# Mutating a minibinder against a SnoaL-like protein

The target was a SnoaL-like domain-containing protein from Actinomycetes.

Target sequence: MDTWLVRLASAREPGVMATWWITLTAVLSTLLGPGDTHAACRTLGALDVRRAEAFAGATSAPLRKVYVDERAAEPDRALVRDYRGRGMRLVGMSMVRTSCEAAAERPGRVRLQVVETLGPTWAVDRTGQATALPKDRPTRRVVTLVEVRDGWRVARVR

Starting binder sequence: MSRRDRDVKRIIRALRRRFEIDEEELRRIEREALEWLRRNPDASARDYFRGPDPDVFVAYALIAHLVFRDLDD

Modelled complex:
């Protein structure tokens, strides 16, 4: 895709011209970029970090910044509650994505098609004993993000 | 076959489809769940998979997380 970037980098004064071309290239790549580099995919990654904090701390408070409302958050809130009630928490949780593409987009709403796995994750009890979760297989999902007053939130996962 | 037995089989199929778990272990979990349900006639399949056994609880928590997100349309 980015053959255009290579041509621009041939300027005579690499310090100034290279900086200018890199800046212009970055703007153009954002406008013309492939689906895997879409800004909403990076936003989803940031929300995944917040989600992982809820499970690592065995507390649902971070989920208020992940989901658009209580209904959307409830499956995760229930899981966090179950782990907390048993004195357990999940550590190392990450969502690994092999693809992430915008399938539909409009102001304040993006639908993403993803292929994702839960990365290596451990359940840790009160004594500090850790049990590895089974290895996850890749799963295709559709994630809808909506913009709210202070950022983006997950509205739906299918 | 009862509704509860069908629910156990559905959960086992979801585990097999989603995770790399040995078939022997899946069959053991299925047998234990069905035997437990016989001893607990008022219980649901969900009650077994939310039980105190850490391996079953861990698998159930993953199923509940993933299945509910798959089933919510």

All structures and effects on binding were computed, and none has been tested by experiment.

## Candidate 1: R69N/D73L

After R69N/D73L, predicted affinity was about the same, so the starting binder remained the working design. Neither loop position held steady contact with the target before or after. The binder shifted and its Y60 met target P134, without evident benefit.

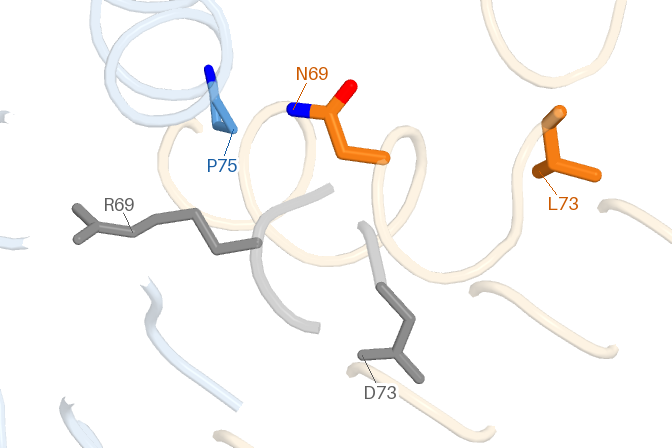
R69N/D73L near target P75, with the old binder overlaid on the new pose, old side chains gray, new ones orange and target residues blue. Dashes in these pictures mark polar contacts in a single prediction; the text counts only contacts that most of the models share.

## Candidate 2: R18Y/E20Q/G51I/L62V

With R18Y/E20Q/G51I/L62V, binding was expected to fall sharply, and the candidate was dropped. Binder R18, in helix 1, had formed a salt bridge with target D136, while loop residues E20, G51 and L62 had met target K135, R86 and L133, respectively. No reliable binding arrangement emerged, leaving the responsible mutation unknown.

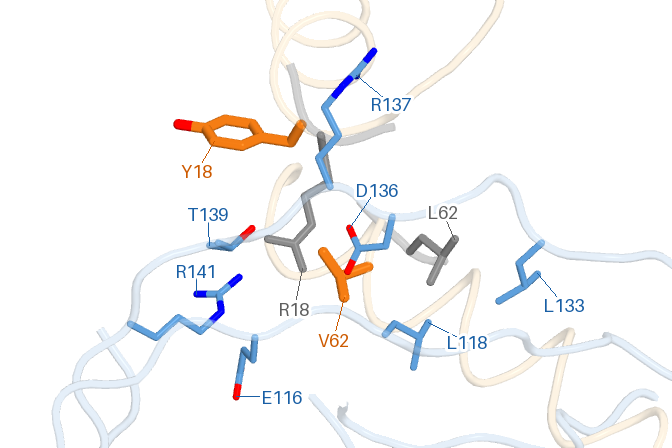
R18Y and L62V laid onto the earlier pose, near target L133, D136 and R137.

## Candidate 3: L62S/L66F

Put simply, L62S/L66F was predicted to make the binder stick more tightly, and it became the working design. The smaller serine still rested against target L133, and F66, like the leucine before it, only grazed target R141. The advantage may have come from a shift in pose, which gave binder E20 a salt bridge to target K135 and brought binder V58 against target T131.

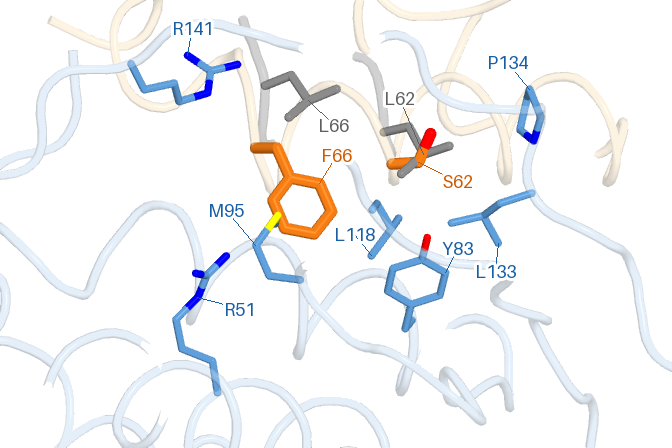
L62S/L66F with target L118, L133, P134 and R141.

## Candidate 4: R18Y/A61F/R69Q

After R18Y/A61F/R69Q, predicted affinity was lower, and the mutations were not kept. Binder Y18 gave up the salt bridge to target D136 but lay against target T139 and R141, hydrogen-bonding to the latter. Binder F61 reached target L79 as well as Y83, and Q69 retained contact with target P75. However, the pose moved and both contacts gained in candidate 3 disappeared, perhaps outweighing the new packing.

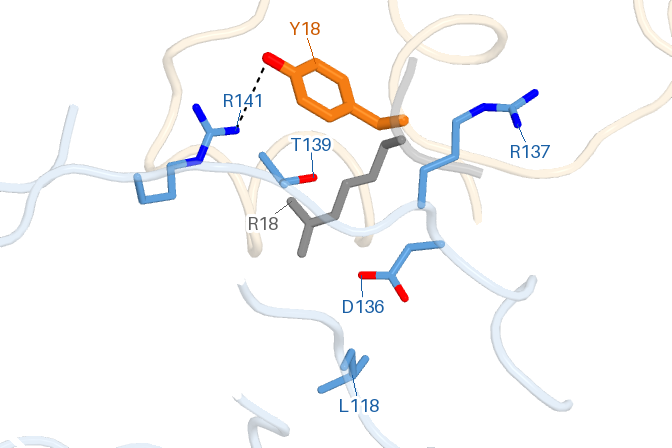
R18Y with target D136, R137, T139 and R141.

## Candidate 5: R16L/F19W/E20D

Once R16L/F19W/E20D was introduced, binding was expected to drop far below that of the working design, which stayed. This binder stretch had followed target P134 to R137, making backbone hydrogen bonds and the E20 salt bridge. A bulkier ring or shorter acid might have disturbed that fit, but the modelled complex was too uncertain to tell.

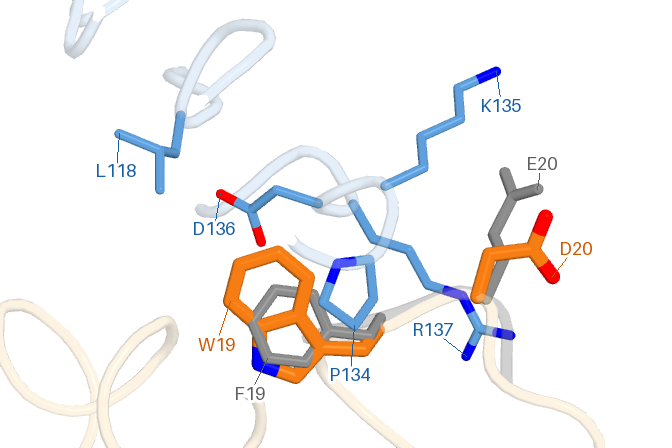
F19W and E20D with target P134, K135, D136 and R137.

## Candidate 6: R16A/D53Q/F57W/R69I

R16A/D53Q/F57W/R69I was predicted to make the binder stick much less tightly and was discarded. Of the replaced residues, binder F57 in helix 4 had the broadest contact, lying against target D82, Y83, R86 and M88. Tryptophan may have been too large there, though without a dependable pose the other mutations could not be excluded.

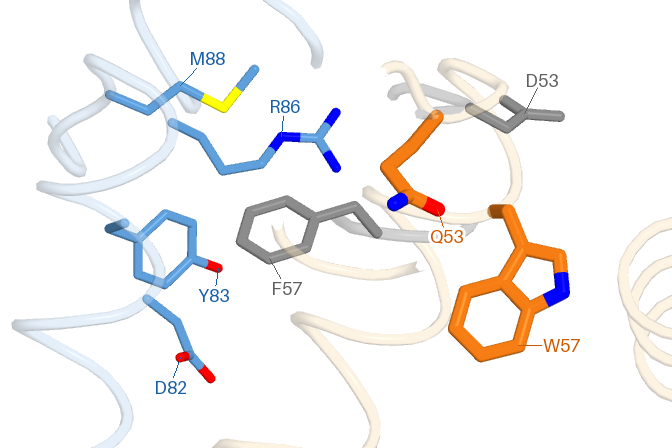
F57W and D53Q laid onto the earlier pose, near target D82, Y83, R86 and M88.

## Candidate 7: R18Y/D55E/I63P

After R18Y/D55E/I63P, predicted affinity was much higher, and this became the working design. Binder I63 had made no lasting contact. In the shifted pose, P63 nestled among target F55, L90, M93, L118 and L133, and its backbone hydrogen-bonded to target R51. Proline's compact, nonpolar ring plausibly suited this hydrophobic patch while stiffening the loop. Binder A61 also gained a backbone hydrogen bond to target Y83, and binder A64 reached target L118 and D136.

Binder Y18 kept only the backbone bond to target R137, losing both arginine's salt bridge and its proximity to the like-charged target R141. Binder E55 merely brushed target T131, as aspartate had. The contacts pointed to proline, but it was not tested alone.

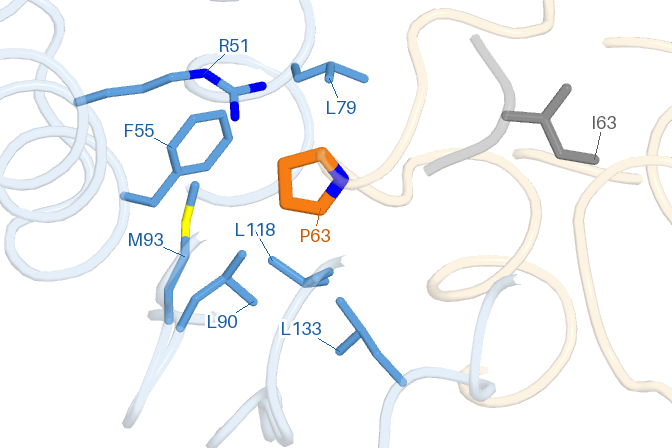
I63P with target R51, F55, L90, M93, L118 and L133, the old binder overlaid on the new pose.

## Candidate 8: Y18R/P52E/S62L/P63I

With Y18R/P52E/S62L/P63I, binding was expected to decrease greatly, so the working design stood. Binder R18 recovered its salt bridge to target D136, L62 leaned on target L133 and P134, and E52 stayed marginal. But binder I63 left the hydrophobic patch, and binder F19 and A59 lost target P134 as the pose moved. The restored charge pair apparently could not compensate.

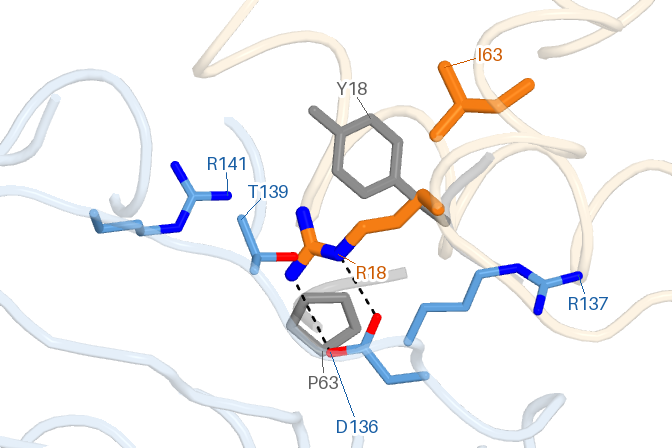
P63I and Y18R with target D136, R137, T139 and R141, the old binder overlaid on the new pose.

## Candidate 9: F57A/P63I/F66L

In short, F57A/P63I/F66L was predicted to loosen binding greatly and was rejected. It removed the binder rings at 57 and 63 together with F66, which by then lay against target P75 and L79. No trustworthy pose was found, consistent with losing several nonpolar supports at once.

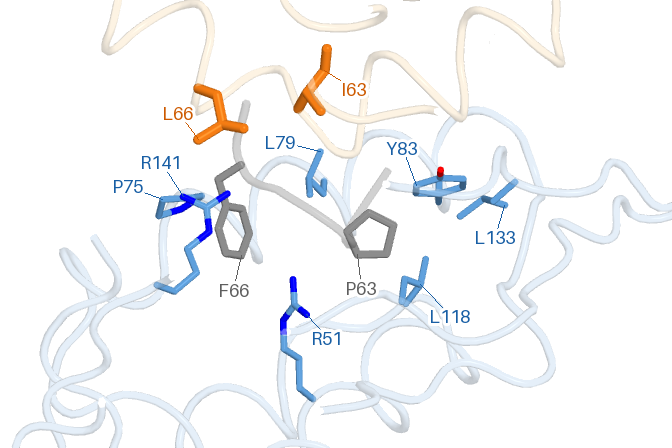
P63I and F66L laid onto the earlier pose, near target P75, L79, L118 and L133.

## Candidate 10: R46V/R50H/H65R/R69S

After R46V/R50H/H65R/R69S, predicted affinity was essentially unchanged, as was the working design. Binder position 46 stayed clear of the target. H50, in the binder's helix 3, lost the salt bridge to target D82 but kept its backbone bond to target R86. Binder R65 lost histidine's hydrogen bonds to target D136, T139 and R141, and S69 left target P75. Only binder F66 gained a partner, target V157, so the lost polar contacts seemed dispensable here.

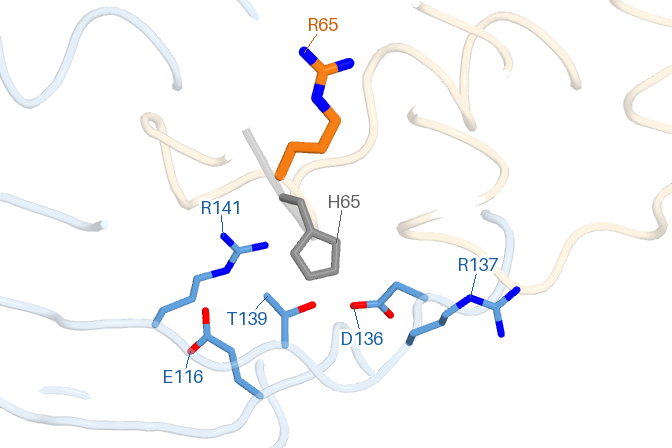
H65R with target D136, T139 and R141.

## Candidate 11: I21L/D53E/A59G

Once I21L/D53E/A59G was made, binding was expected to weaken severely, and the candidate was set aside. Binder I21 and A59 had both pressed on target P134, while D53 hardly reached target R86. Glycine could have removed packing and loosened helix 4, but no convincing complex was available to check this.

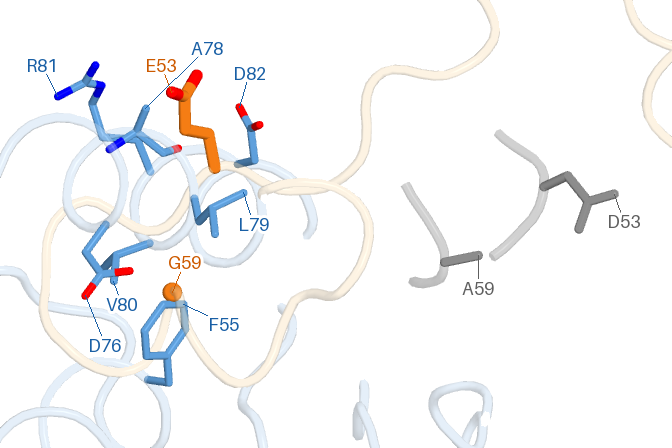
A59G and D53E laid onto the earlier pose, near target F55, L79 and D82.

## Candidate 12: P52R/F57A/A61L

P52R/F57A/A61L was predicted to make the binder hold far less tightly and was not adopted. Binder L61 added packing on target L79 and D82, and R52 remained peripheral, but A57 lost all of phenylalanine's contacts. Binder G51 also lost its bond to target R86, and binder I21 left target P134. Extra bulk at 61 apparently could not replace the ring at 57.

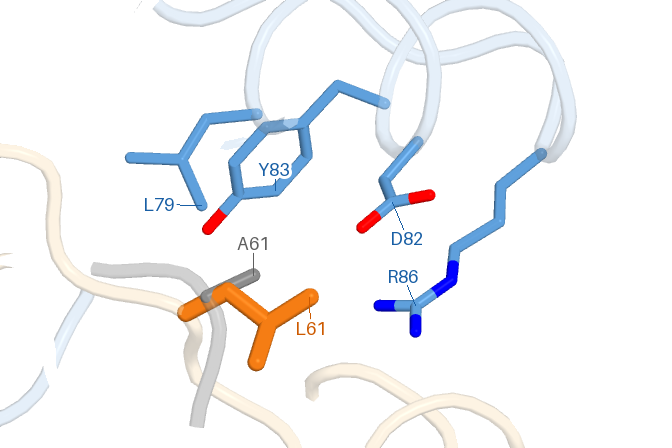
A61L with target L79, D82, Y83 and R86.

## Candidate 13: R16L/E20K/F57L/S62A

After R16L/E20K/F57L/S62A, predicted affinity was much lower, and the working design was retained. Binder E20K put a positive charge near target K135 and R137, while F57L removed the ring beside target Y83. Either could have hurt, but the pose was unresolved and the changes at 16 and 62 could not be separated from them.

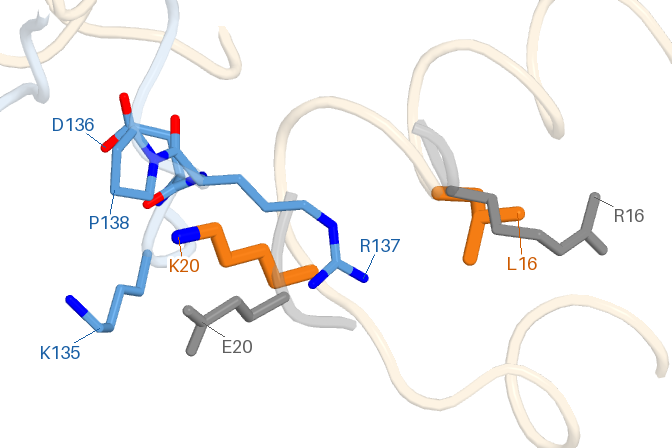
E20K and R16L laid onto the earlier pose, near target K135, D136 and R137.

## Candidate 14: E20L/P54F/F57L/P63Q

With E20L/P54F/F57L/P63Q, binding was expected to fall steeply, so nothing was carried forward. Binder L20 preserved glutamate's contacts and F54 only skimmed target R86, but L57 lost steady contact. As the pose shifted, binder Q63 traded the hydrophobic patch for hydrogen bonds to target D136, T139 and R141. These seemed a poor substitute for nonpolar packing.

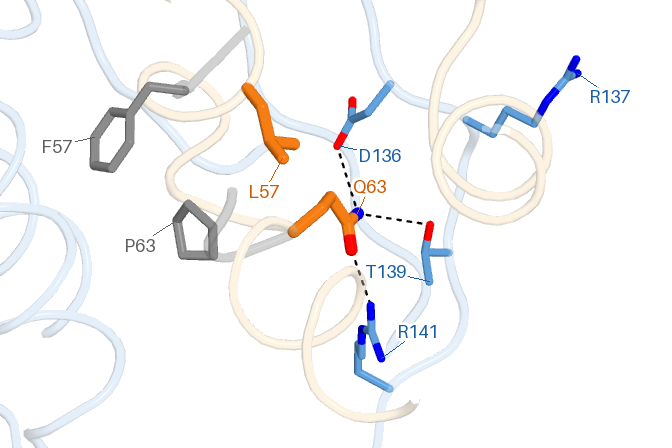
P63Q and F57L with target D136, T139 and R141, the old binder overlaid on the new pose.

## Candidate 15: E20R/P52F/F57L/S62A

Put simply, E20R/P52F/F57L/S62A was predicted to weaken the binder's grip greatly, and it was discarded. Binder P52 and S62 had made only glancing contacts. Suspicion therefore fell on losing F57 and placing arginine near target K135 and R137, although the binder's placement was too uncertain to confirm either.

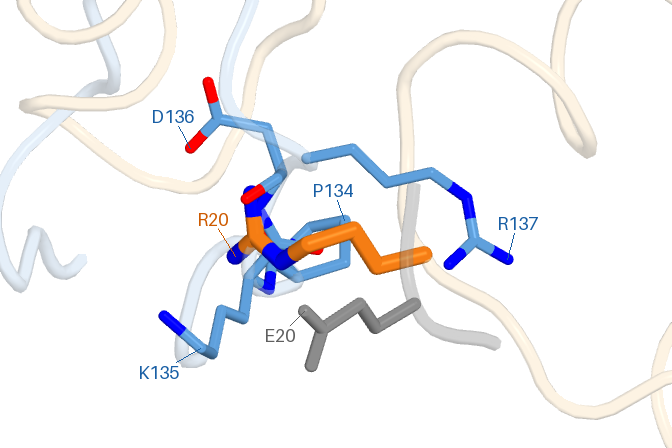
E20R laid onto the earlier pose, near target K135 and R137.

## Candidate 16: R16A/F19R/R50H

After R16A/F19R/R50H, predicted affinity was lower, and the working design stayed. Binder A16 kept its backbone bond to target R137. Binder R19 gained a salt bridge to target D136, while H50 lost one to target D82, a loss tolerated in candidate 10. Binder R17 and E20 also lost contacts with target R137, and binder F57 left target M88, suggesting a looser fit despite the new charge pair.

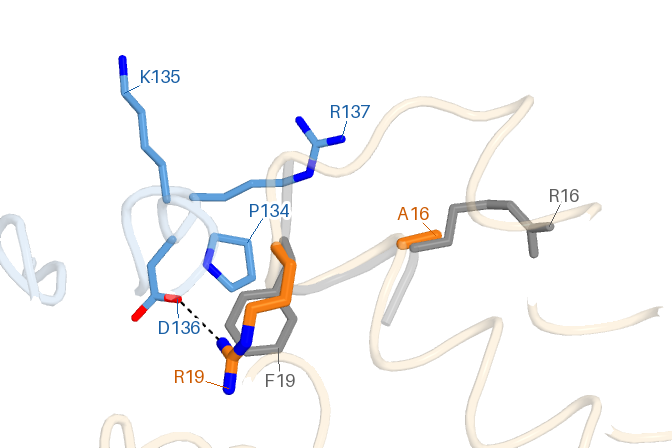
F19R and R16A with target P134, D136 and R137.

## Candidate 17: P54L/E55L/H65Q

Once P54L/E55L/H65Q was introduced, binding was expected to decrease markedly, and the candidate was dropped. Binder Q65 lost histidine's hydrogen bonds, though candidate 10 had tolerated that. In helix 4, binder L54 lost its light contacts and L55 reached target M88. The pose shifted, separating binder F57 from target M88 and binder V58 from target T131, so reseating this helix was a plausible cause.

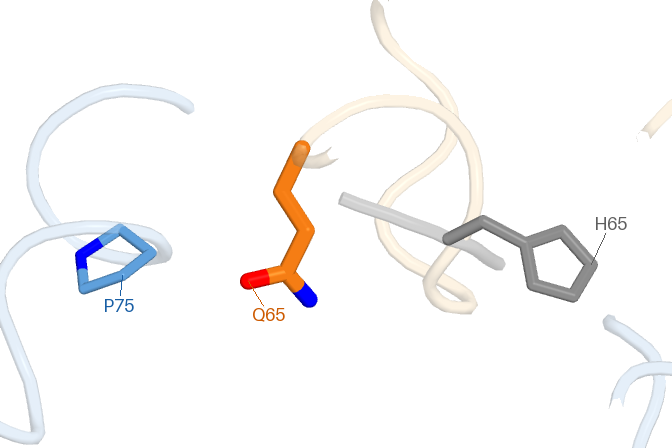
H65Q near target P75, the old binder overlaid on the new pose.

## Candidate 18: F57A/A59L/F66L/R69S

F57A/A59L/F66L/R69S was predicted to make the binder stick far less tightly and was not kept. Binder L59 still met target P134, but A57 scarcely reached target R86, and L66 and S69 no longer packed on target P75. Binder G51 again lost its bond to target R86. The result fitted the earlier declines whenever F57 was replaced.

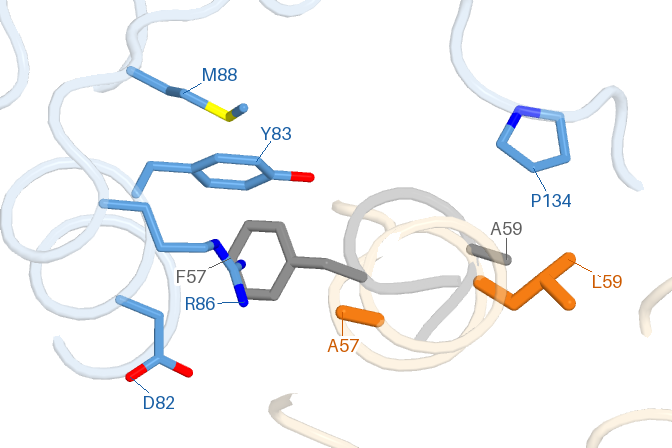
F57A and A59L with target D82, Y83, R86, M88 and P134.

## Candidate 19: R16K/A33G/Y60A/A61F

After R16K/A33G/Y60A/A61F, predicted affinity was higher, and this became the working design. Binder K16 kept the backbone bond to target R137, and positions 33 and 60 had no stable contact before or after. Binder F61 spread onto target L79 and D82 while retaining its backbone bond to target Y83. New backbone bonds joined binder P52 to target R86 and binder A64 to target R141. Since A61F had also appeared in the unfavorable candidate 4, any benefit probably depended on its surroundings.

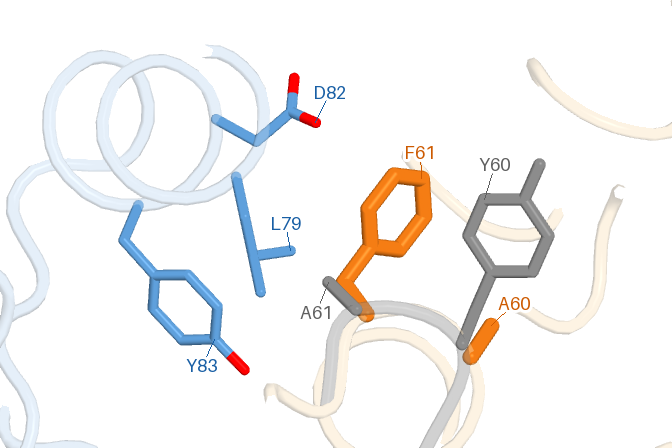
A61F and Y60A with target L79, D82 and Y83.

## What this target wants from a binder

The best design overall was candidate 19, which combined the mutations of candidates 3, 7 and 19 and was predicted to bind far more tightly than the starting binder.

Final sequence: MSRRDRDVKRIIRALKRYFEIDEEELRRIEREGLEWLRRNPDASARDYFRGPDPEVFVAAFSPAHFVFRDLDD

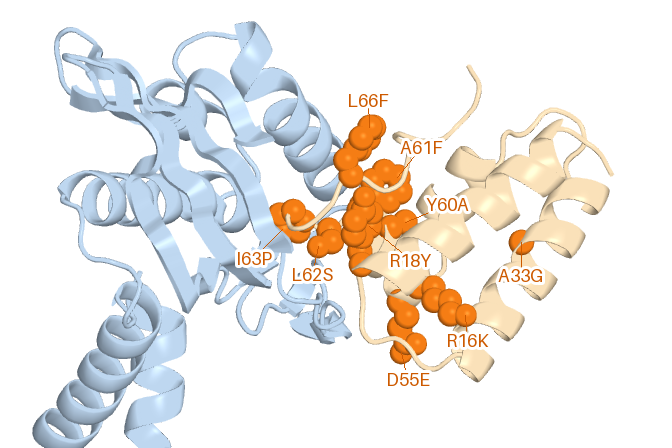
The final complex, with the target pale blue, the binder pale orange and side chains that differ from the start as orange spheres.

The predictions favored two nonpolar anchors on the binder: phenylalanine at 57, against target D82, Y83, R86 and M88, and proline at 63, among target F55, L79, L90, M93, L118 and L133. Every candidate that replaced either fared much worse, although each also carried other mutations. With these anchors present, phenylalanine at binder position 61 was accommodated beside target L79 and D82.

They also favored keeping binder residues 16 to 21 along target P134 to R137, held largely by backbone hydrogen bonds. Lysine or arginine suited 16, and tyrosine was acceptable at 18. Binder F19, I21 and A59 supplied nonpolar packing around target P134, and no candidate replacing binder E20 improved. Binder positions 50 to 52 offered backbone bonds to target R86, whereas the side-chain bonds of binder R50 and H65 appeared less important.

The changes to avoid, according to the predictions, were those that gave up an anchor or unseated helix 4 and the segment along target P134 to R137, even when they added a salt bridge or hydrogen bond.